Mutational analysis of a nanobody against a phage head-tail adapter protein

The target was a phage head-tail adapter protein, or possibly one domain of it. The modelled site comprised a stretch of β-strand with the neighbouring helix and loops.

Target sequence: MKYDAVIYLITETDGQDDIGNYKPIKMKRKVYANPFTVGRAEFSAAAQKGLKPEYSFQVNTIDYASEEKAEYLGQEYDVYRTQQSGDKTTVYLTKRVANGRN

Starting nanobody sequence: EVQLVESGGGLVQPGGSLRLSCAASGRLFRNSVLAWFRQAPGQEREFVAGIRWGNGKLLYADSVRGRFTNSRDNSKNTLYLQMNSLRAEDTAVYYCAASGDDYVSRAYVRQFYDYWGQGTLVTVSS

Modelled complex:
């Protein structure tokens, strides 16, 4: 059976803490995925934008809603690119940058 | 190819309001962000607000959250920025920008935006 990896697609919406400061609310959604190897062309393209690909996962397209973040094995990553092919979408992950928002 | 045309800039008193429009022509992709950046004299362009086109997620810089509101008209591919409670520090040239490929841009990072308008000046002065 394919789809033997688990990732969580993360949506953040505006919220507030107890003293009224903006505090994003994270919502995680579990998704089964096929892990892919990141190819040489993707490494080259990402490097031109200052990104280092870490992981690549194929999910069903209906499971991807343009989320900007994902969690894999307890670590959070940014989704920096997707590629749709029919009913499958590949999401490409890079390490989260400390002052990256939105 | 995407072309962006801004309008709505002008002179306004502190506490006042303005509404900017950005008309986009061409194709926007599911992951595209259509966004406003601004540049004050002597400063780098900074992200203000945006919308991820495919899911409608609204994105705001902390400095404008609660004062500025994005909205869109999908039938015209137009992004609006309603700016309320304007302050002197909001004075800048406001640029509309769009990402044009499959990259899921981080909204504040201008290098992921491929298309830019010519800008519209907003001056907040008494």
């Amino acid at each position: 059976m394919k789809y033997d990896a688990v990732i969580y697609l993360i949506t953040e919406t505006d919220g507030q803490d107890d003293i009224g400061n903006y505090k994003p609310i994270k919502m995680k959604r579990k998704v089964y995925a096929n892990p892919f190897t990141v190819g040489r062309a993707e490494f080259s393209a990402a490097a031109q934008k200052g990104l280092k690909p870490e992981y690549s996962f194929q999910v069903n397209t209906i499971d991807y809603a343009s989320e900007e973040k994902a969690e894999y094995l307890g670590q959070e990553y940014d989704v920096y690119r997707t590629q749709q092919s029919g009913d499958k979408t590949t999401v490409y992950l890079t390490k989260r940058v400390a002052n990256g928002r939105n | 190819e995407v072309q962006l045309v801004e309008s709505g800039g002008g002179l306004v008193q502190p506490g006042g309001s303005l509404r900017l429009s950005c008309a986009a022509s061409g194709r926007l992709f599911r992951n595209s962000v259509l966004a406003w950046f601004r540049q004050a004299p002597g400063q780098e362009r900074e992200f203000v607000a945006g919308i991820r086109w495919g899911n409608g997620k609204l994105l705001y810089a902390d400095s404008v959250r609660g004062r500025f509101t994005n909205s869109r008209d999908n039938s015209k591919n137009t992004l609006y920025l309603q700016m309320n409670s304007l302050r002197a520090e909001d004075t800048a040239v406001y640029y509309c920008a769009a990402s044009g490929d499959d990259y899921v841009s981080r909204a504040y990072v201008r290098q992921f935006y491929d298309y830019w308008g010519q800008g519209t000046l907003v001056t907040v002065s008494s």

Every structure was predicted, and every effect reported here was computed from the modelled interface rather than measured. Numbering is sequential along each chain, not an antibody scheme.

Initially, binder Asp102 and Val104, in the CDR3 loop, formed backbone hydrogen bonds with target Thr82 and Tyr80, respectively. Each candidate mutated the parent sequence, meaning the best binder to that point.

1. The p.Asn31His + p.Asp102Thr + p.Tyr103His + p.Arg106Met candidate was predicted to engage the target far less strongly than the parent sequence. Binder Tyr103 had rested against target Lys49, Leu51, Tyr80 and Arg81, and binder Arg106 had formed a salt bridge with target Asp78. Histidine offers less surface and methionine no charge, but without a reliable pose the cause remained open.

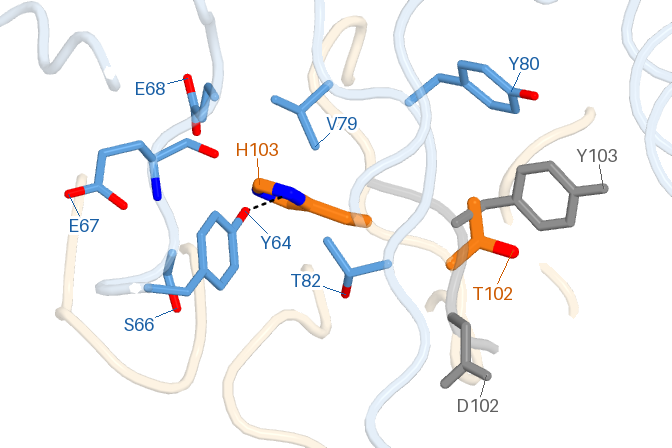
Binder p.Tyr103His and p.Asp102Thr near target Tyr80 and Thr82, with old side chains gray, new ones orange and target residues blue. Only one of the repeated predictions is pictured each time, with dashes for its possible hydrogen bonds; the text goes by what most predictions agree on, which may be fewer bonds.

2. For p.Arg30Ser + p.Asp101Glu + p.Val104Thr, computed binding showed a large loss. Binder Arg30 had hydrogen-bonded to target Gln84, while binder Val104 had nestled among target Glu68, Val79, Tyr80 and Arg81. A hydroxyl may have suited that packed position poorly, although the candidate could not be placed confidently.

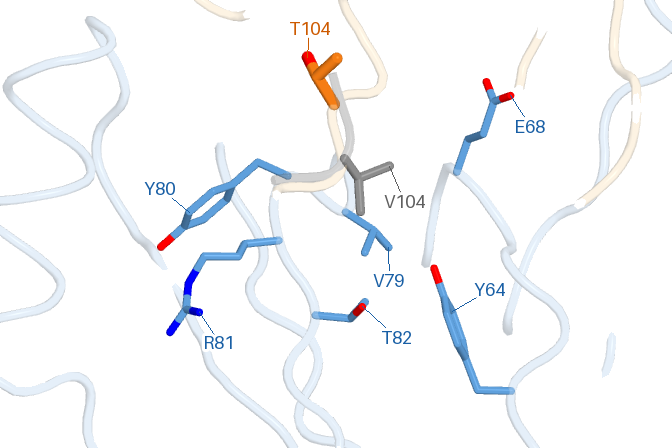
Binder p.Val104Thr among target Glu68, Val79 and Tyr80.

3. Predicted engagement by the p.Asn31Lys + p.Arg52Gln + p.Leu59Arg + p.Tyr108Lys candidate waned. Binder Asn31 had hydrogen-bonded to target Ser66 and Thr82, and binder Arg52 had paired with target Glu68. Neutral glutamine cannot keep that salt bridge, one possible cost in an uncertain complex.

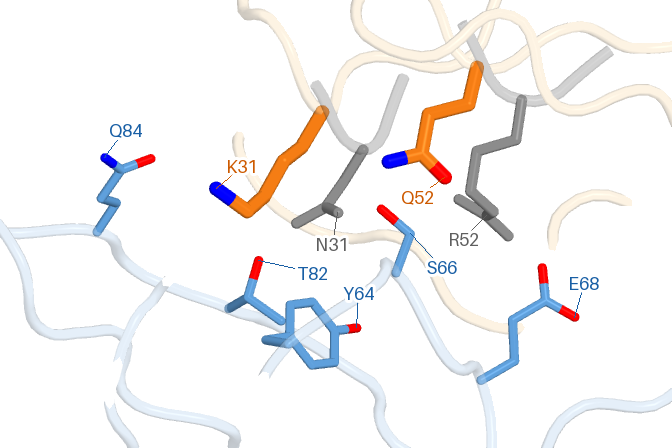
Binder p.Asn31Lys and p.Arg52Gln near target Ser66, Glu68 and Thr82.

4. Modelling suggested that, upon p.Asn31Lys + p.Tyr103Phe + p.Val104Ala, the binder lost much of its affinity. No dependable pose emerged. Removing the tyrosine hydroxyl and shortening the valine plausibly loosened the fit around target Tyr80 and Arg81, though the lysine could also have contributed.

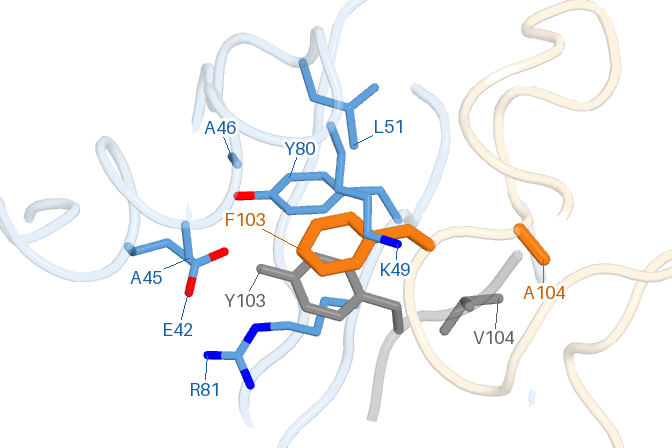
Binder p.Tyr103Phe and p.Val104Ala near target Leu51, Tyr80 and Arg81.

5. Incorporating p.Ser105Gly was predicted to reduce affinity. Binder Ser105 had made no consistent target contact and the new pose was uncertain, so contacts did not explain the loss.

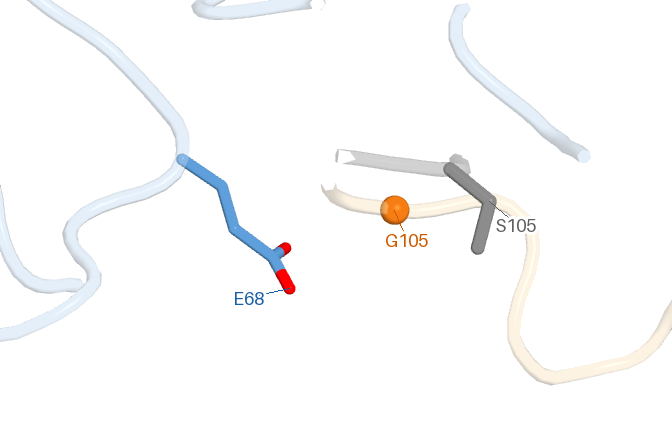
Binder p.Ser105Gly near target Glu68.

6. The p.Arg106Tyr + p.Tyr108Lys candidate engaged the target more strongly in the model and became the parent sequence. Binder residue 106 exchanged its salt bridge with target Asp78 for a hydrogen bond and added packing against target Leu51 and Tyr80. Binder residue 108 moved from target Arg101 to Asn102. The added aromatic packing may have outweighed binder Val104 losing touch with target Val79, but neither mutation was tested alone.

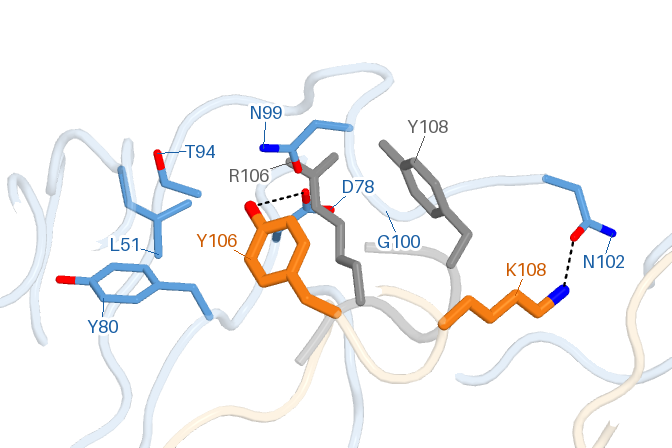
Binder p.Arg106Tyr and p.Tyr108Lys near target Leu51, Asp78, Tyr80 and Asn102.

7. For p.Gly100Pro, computed binding showed a gain, and the mutation was carried forward. Neither residue contacted the target steadily. Binder Val104 gained packing against target Val79 and Tyr80, and binder Tyr106 against target Asp78, while binder Arg30 and Asn31 lost hydrogen bonds. Proline restricts the backbone and may have held CDR3 in a favourable shape.

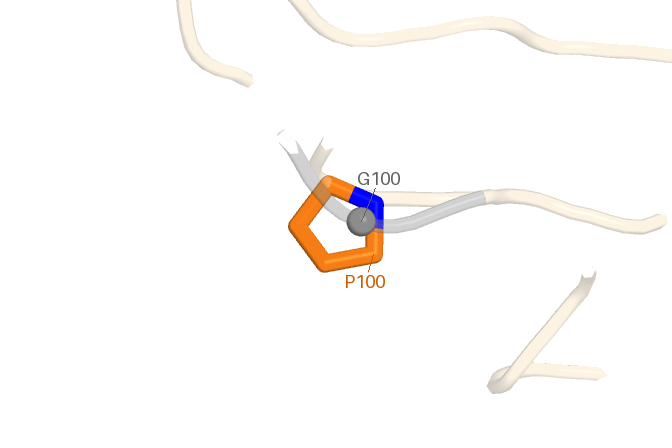
Binder p.Gly100Pro, with the old binder laid onto the new pose.

8. Predicted engagement by the p.Asn55Phe + p.Ser105Gly + p.Gln111Glu candidate intensified, making it the parent sequence. The pose shifted: binder Phe55 packed against target Tyr64, and binder Arg52 left target Glu68 to hydrogen-bond with that tyrosine. Binder Ser105 had by now bonded to the backbone of target Glu68 and Val79; glycine instead paired with the backbone of target Asn102. Binder residue 111 remained peripheral. Since p.Ser105Gly alone had lost ground in candidate 5, its effect probably depended on context or was offset by its companions.

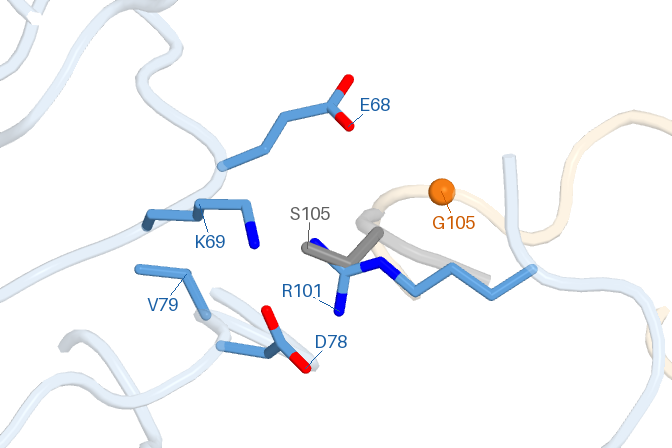
Binder p.Ser105Gly near target Glu68, Asp78 and Val79.

9. Upon p.Gly54Lys + p.Asp102Ile + p.Tyr103Trp + p.Val104Pro, the binder lost much of its modelled affinity and had no reliable pose. Proline lacks an amide hydrogen and could have disrupted backbone pairing with target Tyr80, while tryptophan may have crowded the space beside target Leu51.

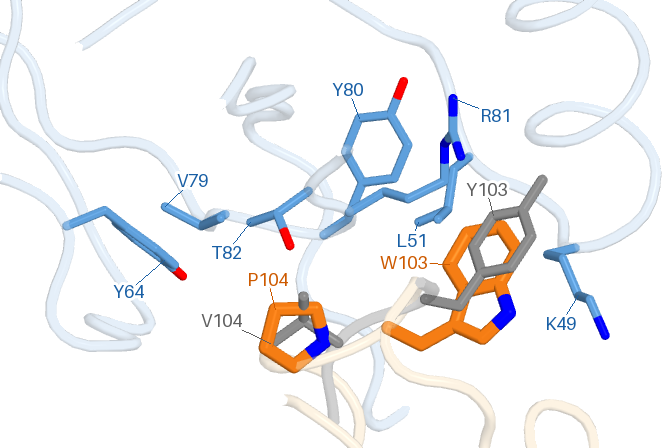
Binder p.Val104Pro and p.Tyr103Trp near target Leu51, Val79 and Tyr80.

10. Incorporating p.Phe55Asn + p.Tyr103His was predicted to reduce affinity sharply. The replaced rings had covered target Tyr64 and the patch around target Leu51, respectively. Smaller, more polar residues probably covered these surfaces less well, though the new placement was uncertain.

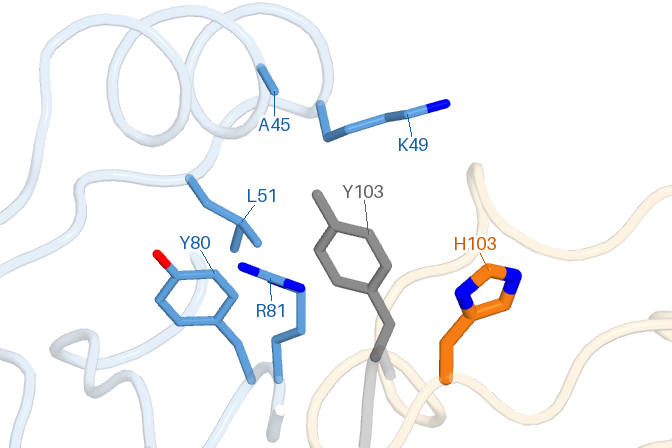
Binder p.Tyr103His near target Lys49, Leu51, Tyr80 and Arg81.

11. The p.Phe29Ser + p.Gly54Leu + p.Val109Asn candidate was predicted to engage the target far less strongly than the parent sequence. Binder Leu54 and Phe55 gained packing against target Gln84 and Ser66, respectively, while binder residue 109 largely withdrew from target Gly100. These modest changes did not explain the loss. Binder Phe29 had no steady target contact but may have supported CDR1 internally.

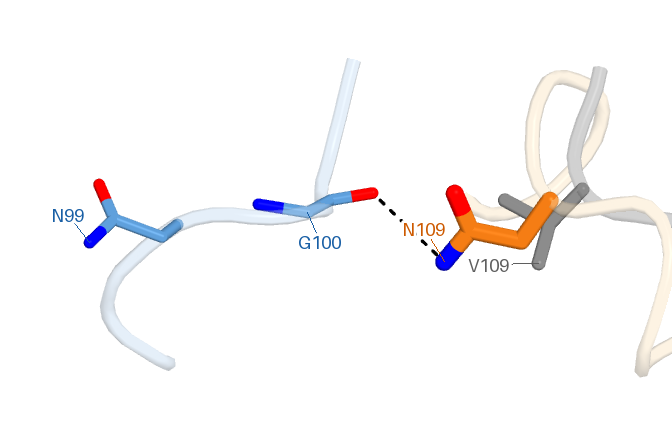
Binder p.Val109Asn near target Asn99 and Gly100.

12. For p.Arg52Phe + p.Phe55Ser + p.Tyr103Val + p.Tyr106Ser, computed binding showed a large loss, with no trustworthy pose. The mutations removed the arginine that had bonded to target Tyr64 and Ser66, along with rings lying against target Tyr64, Leu51 and Arg101. Both CDR2 and CDR3 probably lost their grip.

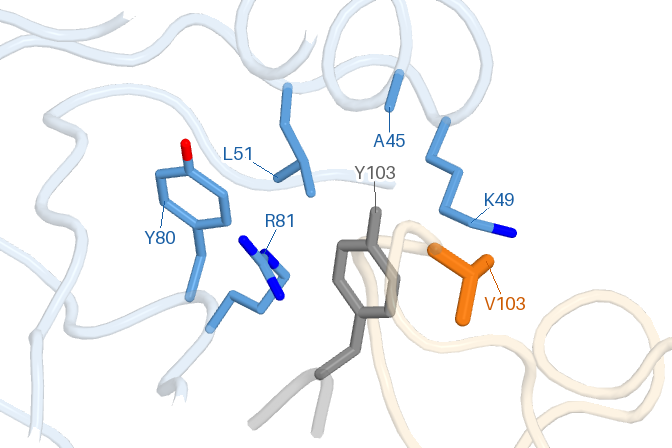
Binder p.Tyr103Val laid onto the earlier pose, near target Lys49, Leu51 and Tyr80.

13. Predicted engagement by the p.Leu28Ile + p.Arg30Pro + p.Gly54Leu + p.Val109Asn candidate intensified, and it became the parent sequence. Binder Leu54 took over packing against target Gln84 from binder Arg30, and binder Asn109 only grazed target Gly100. Both new residues had appeared in candidate 11, so the difference lay in CDR1. Keeping binder Phe29, adding Ile28 and Pro30, or both may have helped through loop shape, since none touched the target steadily.

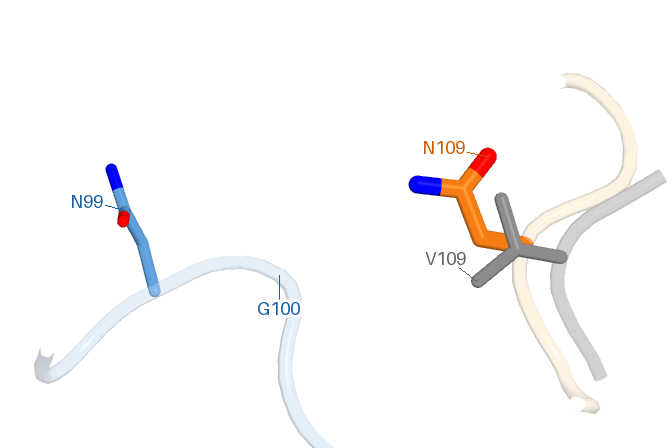
Binder p.Val109Asn beside target Asn99 and Gly100.

14. Modelling suggested that, upon p.Leu54Asn + p.Asp102Pro + p.Asn109Gln + p.Asp114Glu, the binder lost a great deal of affinity. The pose was unresolved. Proline may have broken backbone pairing with target Thr82, and asparagine may have forfeited leucine's packing against target Gln84.

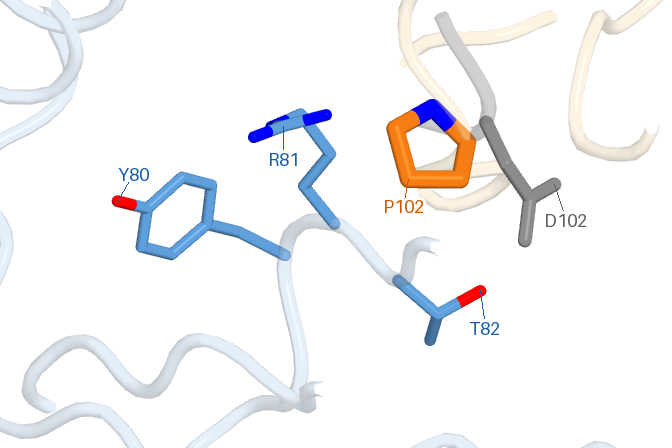
Binder p.Asp102Pro laid onto the earlier pose, near target Tyr80, Arg81 and Thr82.

15. Incorporating p.Val104Thr was predicted to reduce affinity greatly. Threonine kept the backbone bonds and most of the packing but lost contact with target Arg81, and contacts gained elsewhere did not compensate. Because the two residues are similar in shape, the likely penalty was burying a hydroxyl in place of a methyl group, consistent with candidate 2.

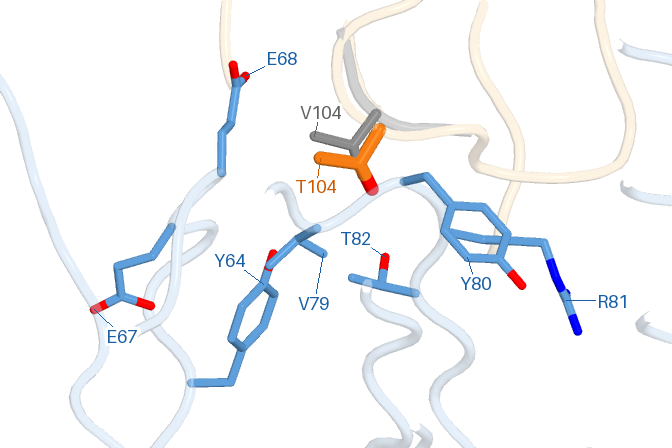
Binder p.Val104Thr among target Glu68, Val79, Tyr80 and Arg81.

16. The p.Asp102Gly + p.Tyr103Ser + p.Tyr106Val candidate engaged the target far less strongly in the model and could not be positioned reliably. Both binder tyrosines had leaned on target Leu51. Smaller residues probably left it exposed, while glycine may have slackened the segment paired with target Thr82.

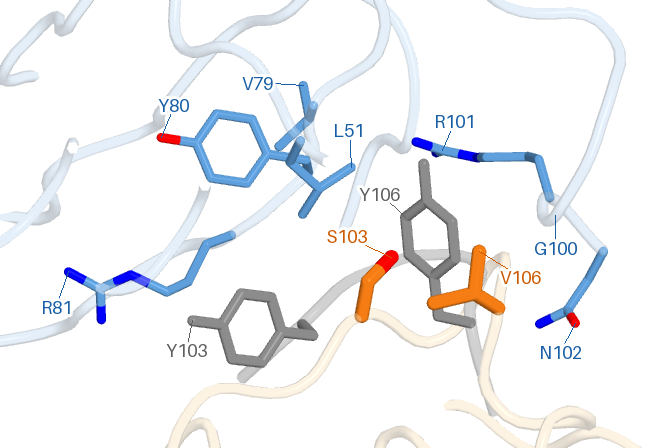
Binder p.Tyr103Ser and p.Tyr106Val laid onto the earlier pose, near target Leu51, Tyr80 and Arg101.

17. For p.Asp102Tyr + p.Lys108Tyr + p.Phe112Leu, computed binding showed a large loss. Binder Asp102 had bonded to target Thr82 and binder Lys108 to target Asn102, while binder Phe112 had covered target Lys49 and Leu51. Any of these contacts could have suffered, and the uncertain pose did not distinguish them.

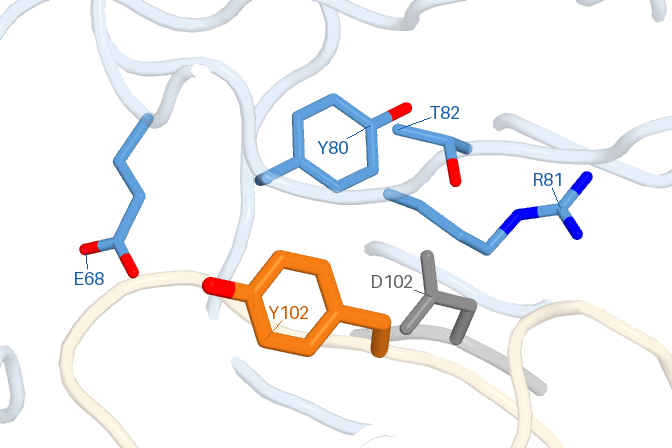
Binder p.Asp102Tyr laid onto the earlier pose, near target Arg81 and Thr82.

Candidate 13 was the best design overall, with a confidently modelled interface and far better predicted binding than the start. It carried p.Leu28Ile + p.Arg30Pro + p.Gly54Leu + p.Asn55Phe + p.Gly100Pro + p.Ser105Gly + p.Arg106Tyr + p.Tyr108Lys + p.Val109Asn + p.Gln111Glu.

Final nanobody sequence: EVQLVESGGGLVQPGGSLRLSCAASGRIFPNSVLAWFRQAPGQEREFVAGIRWLFGKLLYADSVRGRFTNSRDNSKNTLYLQMNSLRAEDTAVYYCAASPDDYVGYAKNREFYDYWGQGTLVTVSS

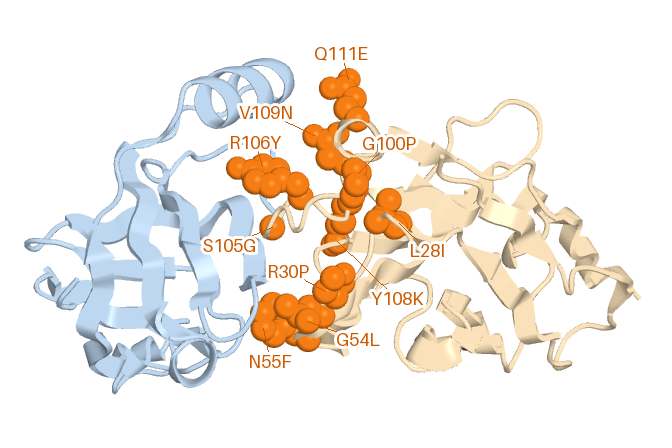
The final complex, with the target pale blue, the binder pale orange and side chains differing from the start as orange spheres.

The predictions favoured a CDR3 whose backbone paired with target Thr82 and Tyr80 through binder Asp102 and Val104. The clearest side-chain preference was for nonpolar valine at binder position 104. Aromatic binder residues Tyr103, Tyr106 and Phe112 covered the surface around target Leu51, binder Asp101 formed a salt bridge with target Arg81, and binder Gly105 and Lys108 offered their backbones to target Asn102. Binder Pro100 appeared to help indirectly. In CDR2, the favoured design set hydrophobic Leu54 and Phe55 against target Gln84 and Tyr64, with basic Arg52 and Lys57 bonding around target Ser66 and Glu68.

The predictions disfavoured polar threonine at binder position 104. Every candidate that replaced binder Phe29, Asp102 or Tyr103, or put proline in the paired segment, also fared much worse, although those mutations were only examined in combination with others.